Editing an antibody Fv against a Bacillota lipoyl-binding domain-containing protein

The target is a lipoyl-binding domain-containing protein from Bacillota: MEKKLLMPKLRPEMEKAVLCAWLKEVGDEIKSGEPVYEIETDKVVTQVESSYDGVLKSKLYEEGDTVDVLLPVALVEEKQEAV

The starting Fv, numbered sequentially along each chain: VH: EVQLQQSGAELVKPGASVKLSCKASGYTFTDYLIHWVKQRPGRGLEWIGRINGNGRYIKYNLKFKSKATLTVDKPSSTAYMQLSSLTSEDSAVYYCARKEYGYRASFAYWGQGTTLTVSS VL: QAVVTQESALTTSPGETVTLTCRSSTGAVTEDNYRNWVQEKPRHLFTGLIGGTSNRAPGVPARFSGSLIGNKAALTITGAQTEDEAIYFCALRFGYPYVFGGGTKLTVL

The two are predicted to dock like this:
């Protein structure tokens, strides 16, 4: 099942952040709680963790792109046997 | 209106260095990546590298990593590419282009190109 | 090193549908891969056209569309017009670098 990792809204006033690094490659296995990418706001770098077990299917932005909060940044193919 | 205006033609000797410029207007320079592309007749286009308007997130094609150096000047909204140790293989038209946000997005806006001639 | 291959030349007529293709020596092109089309008109006038299937650059006419055909990226012009006569470059990326094809010269007679 396809799941989305979003640009997190870390503070009420946050409107966007820069995707500054990918920590996984397309095809890599991901466990829940594992960092997938890093974002930057006001010179503070934060790792974004997956909420899902699965495989990184797609990267929707490049390093250096500015992304509005709550937009999808990555697609994860969640394992179907997690019932 | 988004515009990328590149510096004028250059005639240089082998072994020298040259610094090409790309002045951006009509958008917030620090929000976007600028890419550099080389065009030689019969050889198509070659991607050189990219840099964002803050001078960060620099990536080079390994073929050009020892040839090209990318920088920016934020106050003037200008991207630069320095080419070193010039040879006749460096004679080409060089473009800057702004890539739109998103992994799959296009190189929508291009500069007019700068012709570099390396001649002894 | 990857090689990106395009048709060297194609000829069409106004109102016809034409499809340009682009393939990589290193593997099949899929929905998850970077693929982009760029138009070059005379005097080095470059314009981005389309990324992926539906990411059309601002001002690009709707007659331009992207797709996948087998293992290849495709650019389709539905109802070609005389001003579409140009050179079309494909850019692919599986990682880095971006790799451009040699370009397809489209003639519209």
């Amino acid at each position: 099942m396809e799941k989305k990792l979003l640009m997190p809204k870390l503070r009420p006033e946050m409107e966007k952040a820069v995707l500054c690094a990918w920590l996984k490659e397309v095809g890599d296995e991901i466990k829940s709680g594992e960092p997938v990418y890093e974002i930057e706001t006001d010179k503070v770098v934060t790792q974004v963790e997956s909420s899902y077990d699965g495989v990184l299917k797609s990267k929707l932005y490049e390093e250096g792109d500015t992304v509005d909060v709550l937009l999808p940044v990555a697609l994860v193919e969640e394992k179907q046997e997690a019932v | 209106e988004v515009q990328l205006q590149q510096s004028g033609a250059e005639l240089v000797k082998p072994g020298a260095s040259v610094k090409l410029s790309c002045k951006a207007s009509g958008y917030t320079f620090t929000d976007y990546l600028i890419h550099w592309v080389k065009q030689r007749p019969g050889r198509g286009l070659e991607w050189i590298g990219r840099i964002n308007g803050n001078g960060r997130y620099i990536k080079y094609n390994l073929k050009f990593k020892s040839k090209a150096t990318l920088t920016v000047d934020k106050p003037s909204s200008t991207a630069y590419m320095q080419l070193s140790s010039l040879t006749s293989e460096d004679s080409a038209v060089y473009y800057c282009a702004r890539k739109e946000y998103g992994y799959r997005a296009s190189f929508a806006y291009w500069g007019q190109g700068t012709t570099l001639t390396v001649s002894s | 090193q990857a090689v990106v291959t395009q048709e060297s030349a194609l000829t069409t007529s106004p109102g016809e549908t034409v499809t340009l293709t682009c393939r990589s020596s290193t593997g099949a092109v899929t929905e998850d891969n970077y693929r982009n089309w760029v138009q070059e008109k005379p005097r080095h006038l470059f314009t981005g056209l389309i990324g992926g299937t539906s990411n059309r650059a601002p001002g690009v006419p709707a007659r331009f569309s992207g797709s996948l055909i087998g293992n290849k990226a495709a650019l389709t012009i539905t109802g070609a017009q005389t001003e579409d006569e140009a050179i079309y470059f494909c850019a692919l990326r599986f990682g880095y670098p971006y790799v451009f094809g040699g370009g397809t010269k489209l003639t519209v007679l």

Every structure and binding outcome here is a computational prediction, not a measurement.

The first mutant has lysine in place of VH Gly102, in CDR-H3. Predicted binding verdict: worsened. In the incumbent, here the starting design, the glycine backbone hydrogen-bonds to target Asp65. Lysine might seem a natural partner for that acid, but the mutant cannot be placed reliably on the target, so there are no new contacts to interpret.

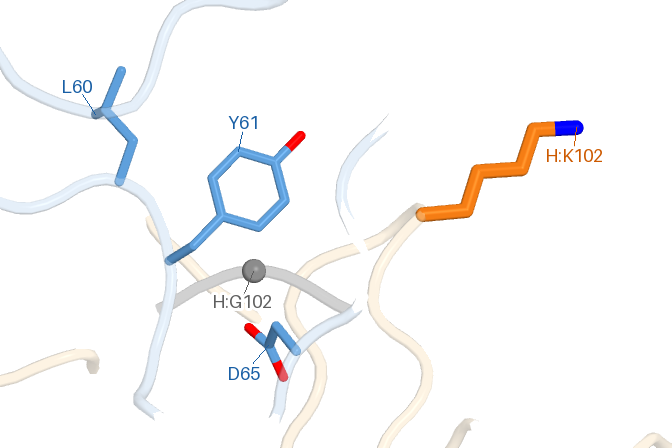
Lysine in place of VH Gly102, overlaid on the earlier pose near target Leu60, Tyr61 and Asp65, with the old side chain gray, the new one orange and target residues blue. Here and below, any dashes link polar atoms that lie close in one sampled model; the text goes by what most predictions agree on, which may be fewer bonds.

With serine in place of VH Arg50 and asparagine in place of VH Arg56, both in CDR-H2, the binder is predicted to bind less tightly. Arg50 hydrogen-bonds to the backbone of target Glu63, and Arg56 forms a salt bridge with target Glu40. The mutant has no dependable pose. Losing reach and positive charge against an acidic surface is a plausible cause, though neither edit is tested alone.

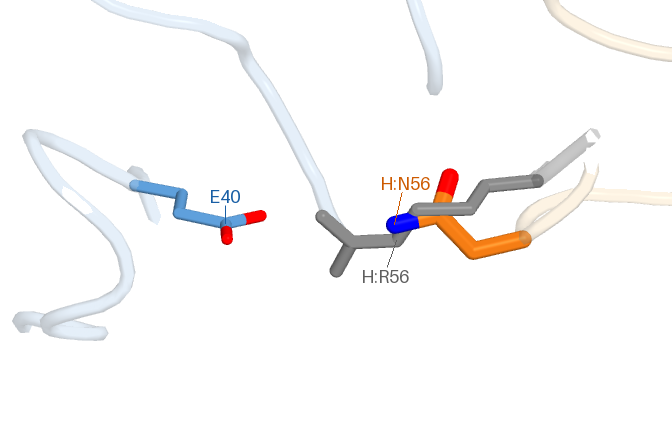
Asparagine in place of VH Arg56, overlaid on the earlier pose near target Glu40.

Relative to the incumbent, the mutant with tryptophan in place of VH Gly102 is predicted to bind worse. Again the binding geometry is uncertain. A backbone that comes close enough to bond with target Asp65 may leave little room for an indole ring.

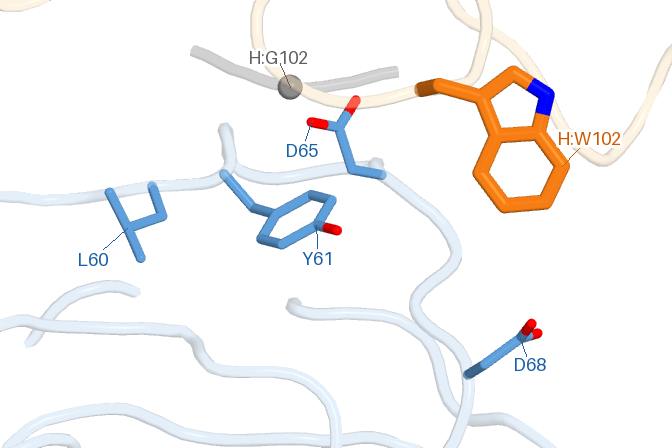
Tryptophan in place of VH Gly102, overlaid on the earlier pose near target Leu60, Tyr61, Asp65 and Asp68.

Histidine in place of VH Lys99, in CDR-H3, computes as negative for binding. The lysine lies against target Glu62 and forms a salt bridge with it, while the mutant yields no trustworthy complex. Histidine is shorter and mostly uncharged at neutral pH, so it is probably a poor substitute.

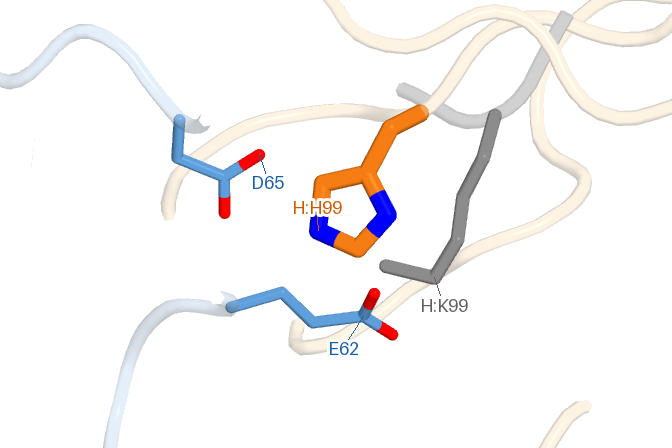
Histidine in place of VH Lys99, with target Glu62 and Asp65.

With histidine in place of VH Gly102, the modeled binder likely ranks below the incumbent. This smaller, more polar ring also leaves the pose unresolved, so the fate of the bond to target Asp65 is unknown.

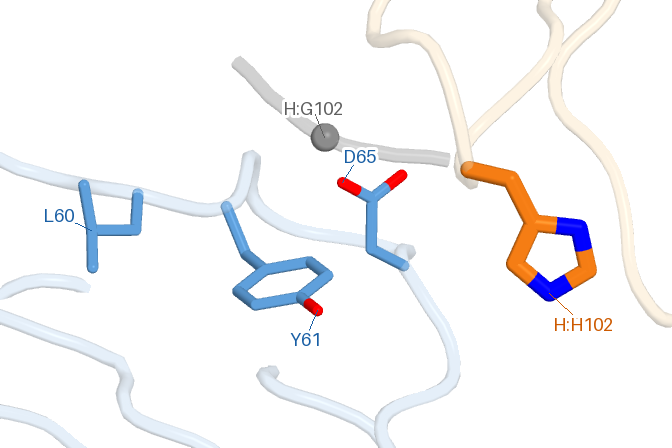
Histidine in place of VH Gly102, overlaid on the earlier pose near target Leu60, Tyr61 and Asp65.

Modeling suggests that phenylalanine in place of VH Lys99 costs affinity. No convincing pose emerges, and phenylalanine has no charge to offer target Glu62. Together with the histidine result, this suggests the position needs a flexible, positive side chain.

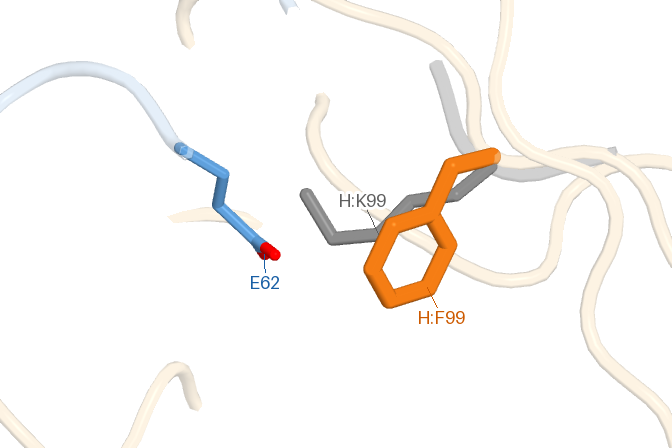
Phenylalanine in place of VH Lys99, overlaid on the earlier pose near target Glu62.

Next is lysine in place of VH Tyr101, in CDR-H3. Predicted binding verdict: greatly improved. The tyrosine rests against target Tyr61 and Thr66. Lysine keeps those contacts and adds a hydrogen bond to the Thr66 backbone, while VH Asn52 gains one to the backbone of target Gly64. Lysine's hydrocarbon stem can plausibly stand in for the ring, and its positive tip suits an acidic neighborhood. This mutant becomes the incumbent.

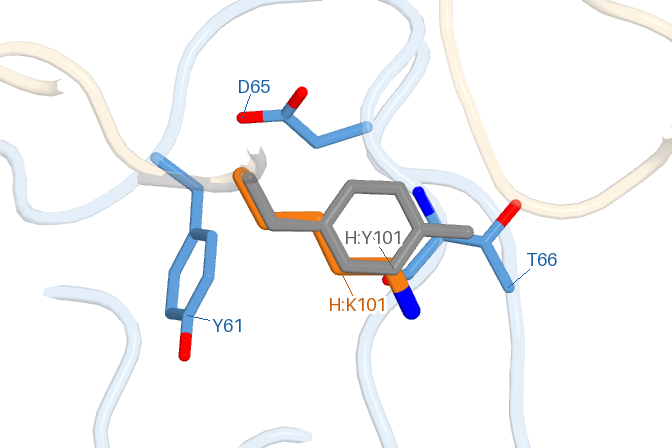
Lysine in place of VH Tyr101, with target Tyr61, Asp65 and Thr66.

With serine in place of VH Gly102, the binder is expected to hold the target less tightly. The backbone bond to target Asp65 disappears, and serine only grazes Leu60, Tyr61 and Asp65. Neighboring VH Tyr103 also loses contact with target Tyr61. Even a small side chain seems to disturb how this loop sits.

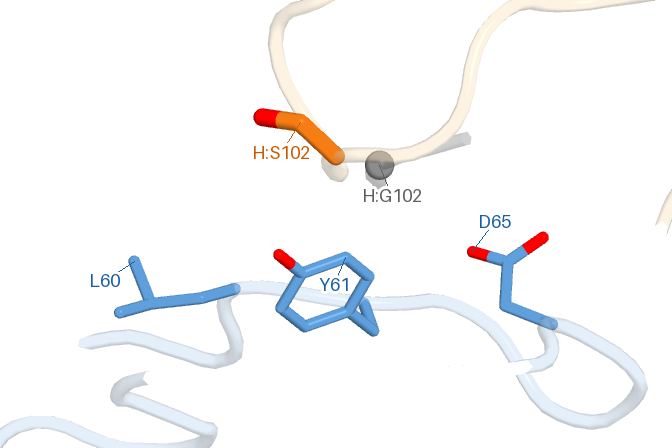
Serine in place of VH Gly102, with target Leu60, Tyr61 and Asp65.

Compared with the incumbent, the mutant with tyrosine in place of VL Asp32, in CDR-L1, is predicted to bind more weakly. The aspartate only brushes target Val26, whereas tyrosine settles against Val26 and Lys57. However, VH Arg50 loses its bond to the target Glu63 backbone. Extra contact at the edge may come at the expense of the central fit.

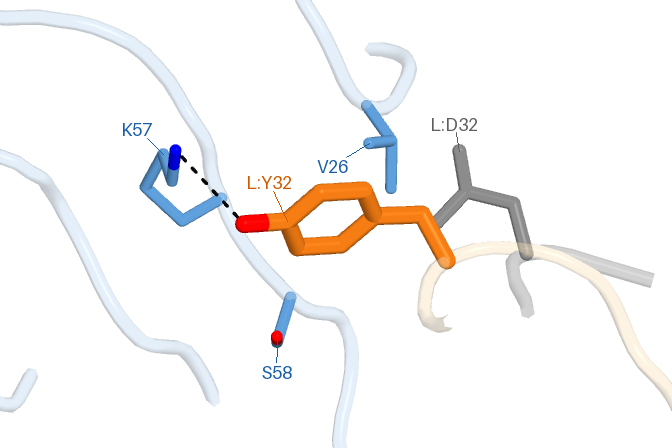
Tyrosine in place of VL Asp32, with target Val26, Lys57 and Ser58.

The computed outcome for serine in place of VH Asp31, in CDR-H1, is negative for binding. Aspartate forms a salt bridge with target Lys16 and leans on Thr66, while serine hardly reaches either. Although much of the site is acidic, this corner appears to want a negative charge from the binder.

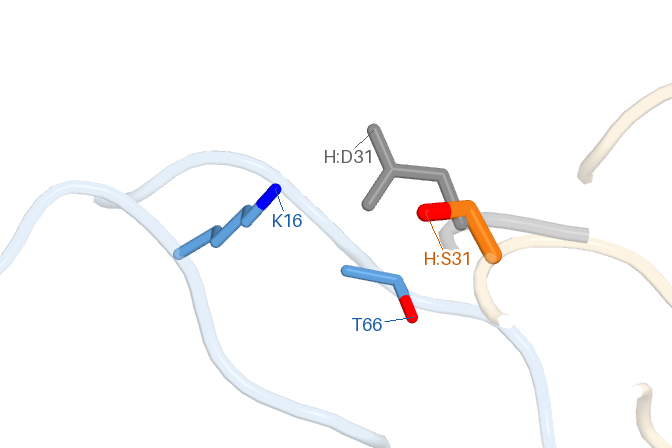
Serine in place of VH Asp31, with target Lys16 and Thr66.

With arginine in place of VH Gly102, the binder is predicted to rank far below the incumbent. Arginine merely skims target Leu60 and Tyr61, the Asp65 bond is gone, and VH Tyr103 comes away from Tyr61. Small, aromatic and positive replacements have all fared worse, which suggests the loop needs glycine's lack of a side chain or its backbone freedom.

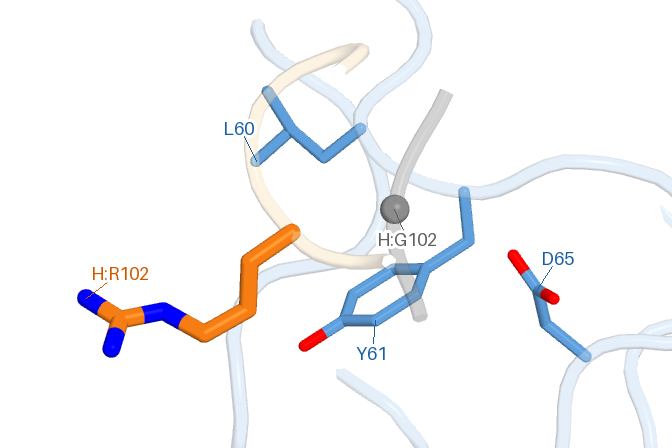
Arginine in place of VH Gly102, with target Leu60, Tyr61 and Asp65.

Modeling suggests that asparagine in place of VH Tyr103, in CDR-H3, brings a large gain in affinity. The tyrosine lies along target Lys59, Leu60, Tyr61 and Glu62, with a backbone-to-backbone hydrogen bond to Leu60. Asparagine keeps that bond, stays against Leu60 through Glu62, and adds hydrogen bonds to the backbones of Lys59 and Tyr61. A compact amide can both donate and accept such bonds, which probably suits this exposed main chain better than a ring does. This is the new incumbent, carrying VH Lys101 and Asn103.

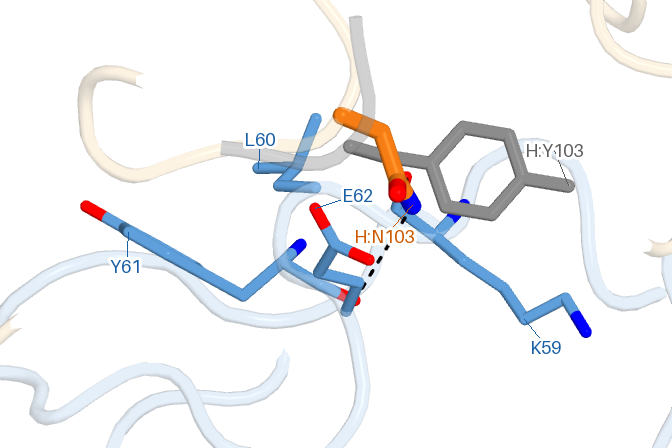
Asparagine in place of VH Tyr103, with target Lys59, Leu60, Tyr61 and Glu62.

Tyrosine in place of VL Asp32 is tried again on this background. Predicted binding verdict: worsened. Where aspartate has only a glancing contact with target Val26, the ring now lies against Lys57 and Ser58. VL Tyr98 gains a hydrogen bond to target Glu62, but VH Asn103 loses contact with that residue. The contacts alone do not explain the net loss, though in both backgrounds the ring alters interactions elsewhere.

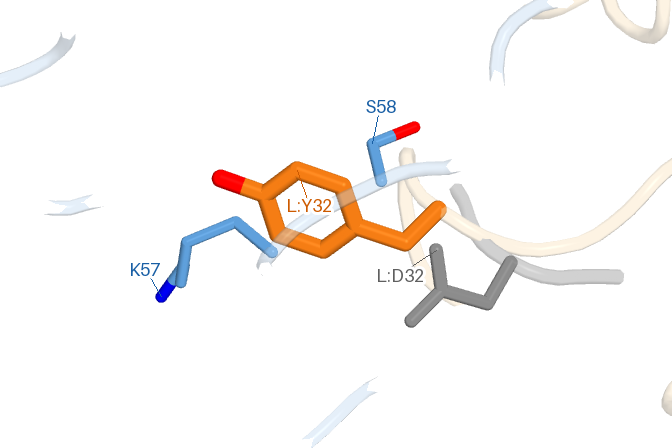
Tyrosine in place of VL Asp32, with the old binder overlaid on the new pose near target Lys57 and Ser58.

With valine in place of VH Asn103, the modeled binder appears to bind less tightly. Valine retains the backbone bond to target Leu60 and still touches Leu60 and Tyr61. It loses the Glu62 contact and the bonds to the Lys59 and Tyr61 backbones. Since the two side chains are similar in size, asparagine's advantage likely comes from its amide more than from being smaller than tyrosine.

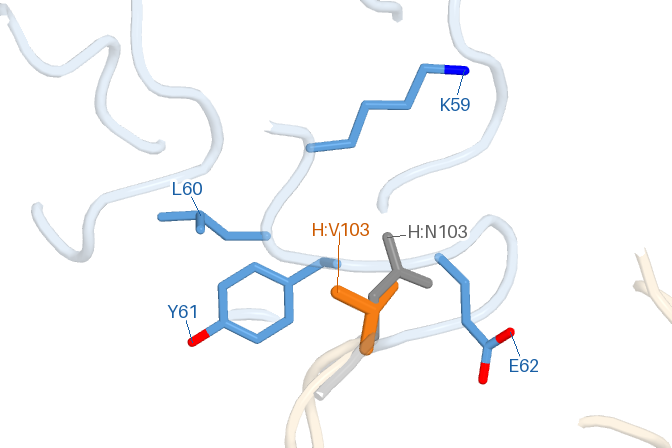
Valine in place of VH Asn103, with target Lys59, Leu60, Tyr61 and Glu62.

Relative to the incumbent, the mutant with valine in place of VL Arg93, in CDR-L3, is expected to bind worse. Arginine forms a salt bridge with target Glu62, whereas valine makes no lasting contact. That charge pair seems to matter even with VH Lys99 available to the same glutamate.

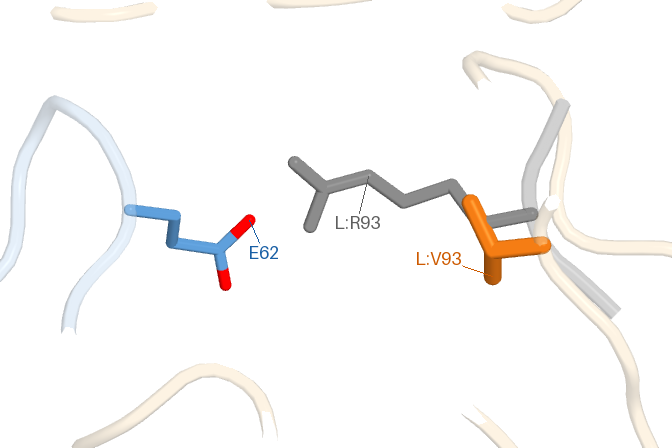
Valine in place of VL Arg93, with target Glu62.

Aspartate in place of VH Tyr57, in CDR-H2, together with serine in place of VL Arg93, computes as negative for binding. The tyrosine covers target Val18, Cys20, Glu63 and Gly64 and hydrogen-bonds to Glu40. Aspartate keeps only the Val18 contact and puts a negative charge near Glu40, while serine gives up the Glu62 salt bridge.

The surroundings shift too. New links run from VH Asn52 to target Thr66, VH Lys59 to target Glu63, and VL Tyr98 to target Glu62. Meanwhile VH Asp31 leaves target Thr66, and VH Leu33 and Arg50 lose their contact and salt bridge, respectively, with Glu62. Both edits look chemically unfavorable, but their shares cannot be separated.

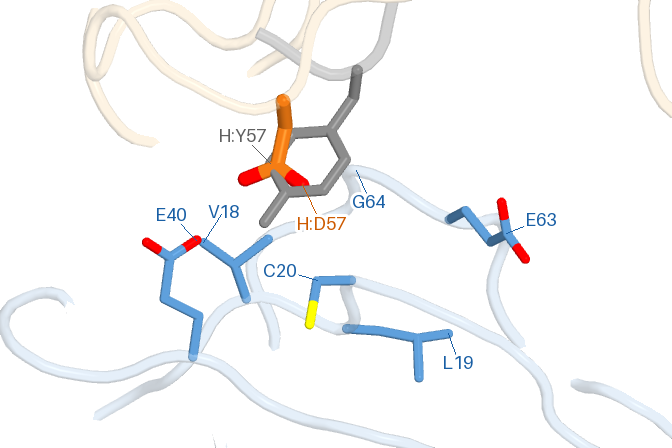
Aspartate in place of VH Tyr57, with target Val18, Leu19, Cys20, Glu40, Glu63 and Gly64.

With methionine in place of VH Thr30, in CDR-H1, the modeled binder likely ranks alongside the incumbent. Either side chain makes only marginal contact with target Thr66, and VH Tyr57 slips off target Glu63 with no evident cost. The position seems too peripheral for a longer side chain to help, and the edit is not kept.

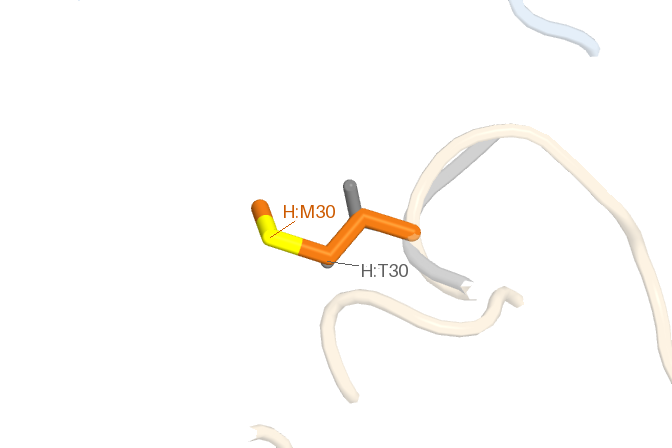
Methionine in place of VH Thr30, with no target residue close enough to draw.

Modeling suggests that, with glutamate in place of VH Asp31 and phenylalanine in place of VH Tyr57, the binder gains affinity. Glutamate preserves the salt bridge to target Lys16 and the Thr66 contact, and adds a backbone-to-backbone bond with Thr66. Phenylalanine covers the same Val18, Cys20, Glu63 and Gly64 patch as tyrosine, without the hydrogen bond to Glu40. Elsewhere, VH Arg50 loses its bond to the target Glu63 backbone, and VH Asn103 rests less closely on target Tyr61 and Glu62. The edits conserve the acid and the ring, but neither can be credited alone. Both are kept.

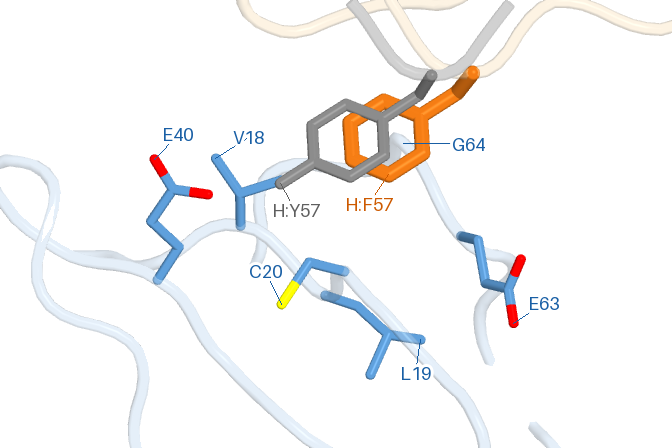
Phenylalanine in place of VH Tyr57, with target Val18, Leu19, Cys20, Glu40, Glu63 and Gly64.

That mutant is the best design overall, carrying VH Glu31, Phe57, Lys101 and Asn103 with VL unchanged. Its interface is modeled with confidence, and it is predicted to bind far better than the start: VH: EVQLQQSGAELVKPGASVKLSCKASGYTFTEYLIHWVKQRPGRGLEWIGRINGNGRFIKYNLKFKSKATLTVDKPSSTAYMQLSSLTSEDSAVYYCARKEKGNRASFAYWGQGTTLTVSS VL: QAVVTQESALTTSPGETVTLTCRSSTGAVTEDNYRNWVQEKPRHLFTGLIGGTSNRAPGVPARFSGSLIGNKAALTITGAQTEDEAIYFCALRFGYPYVFGGGTKLTVL

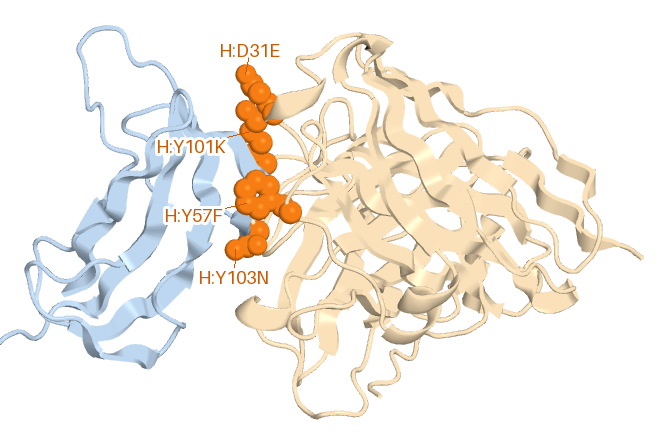
The whole final complex, with the target pale blue, the binder pale orange and side chains that differ from the start as orange spheres.

For this target, the predictions favor positive side chains around its acids. Target Glu62 is the hub, forming salt bridges with VH Arg50, VH Lys99 and VL Arg93, supported by VH Leu33 and a hydrogen bond from VL Tyr96. VH Arg56 pairs with target Glu40. The charge preference reverses at VH position 31, where an acid meets target Lys16.

They also favor hydrogen bonds to the target's backbone: VH Asn103 along Lys59 to Tyr61, VH Asn52 at Gly64, and VH Lys101 at Thr66. VH Arg104 adds a bond to target Ser58. VH position 102 is best left as glycine, bonding to target Asp65, and VH position 57 suits an aromatic ring over target Val18 and Cys20, with the hydroxyl apparently dispensable.

The predictions argue against adding a side chain at VH Gly102, removing the charges that face target Glu62 or Lys16, putting a hydrophobic residue at VH position 103, and probably placing an acid beside target Glu40. Added bulk at the rim, at VL Asp32 or VH Thr30, brings no predicted benefit.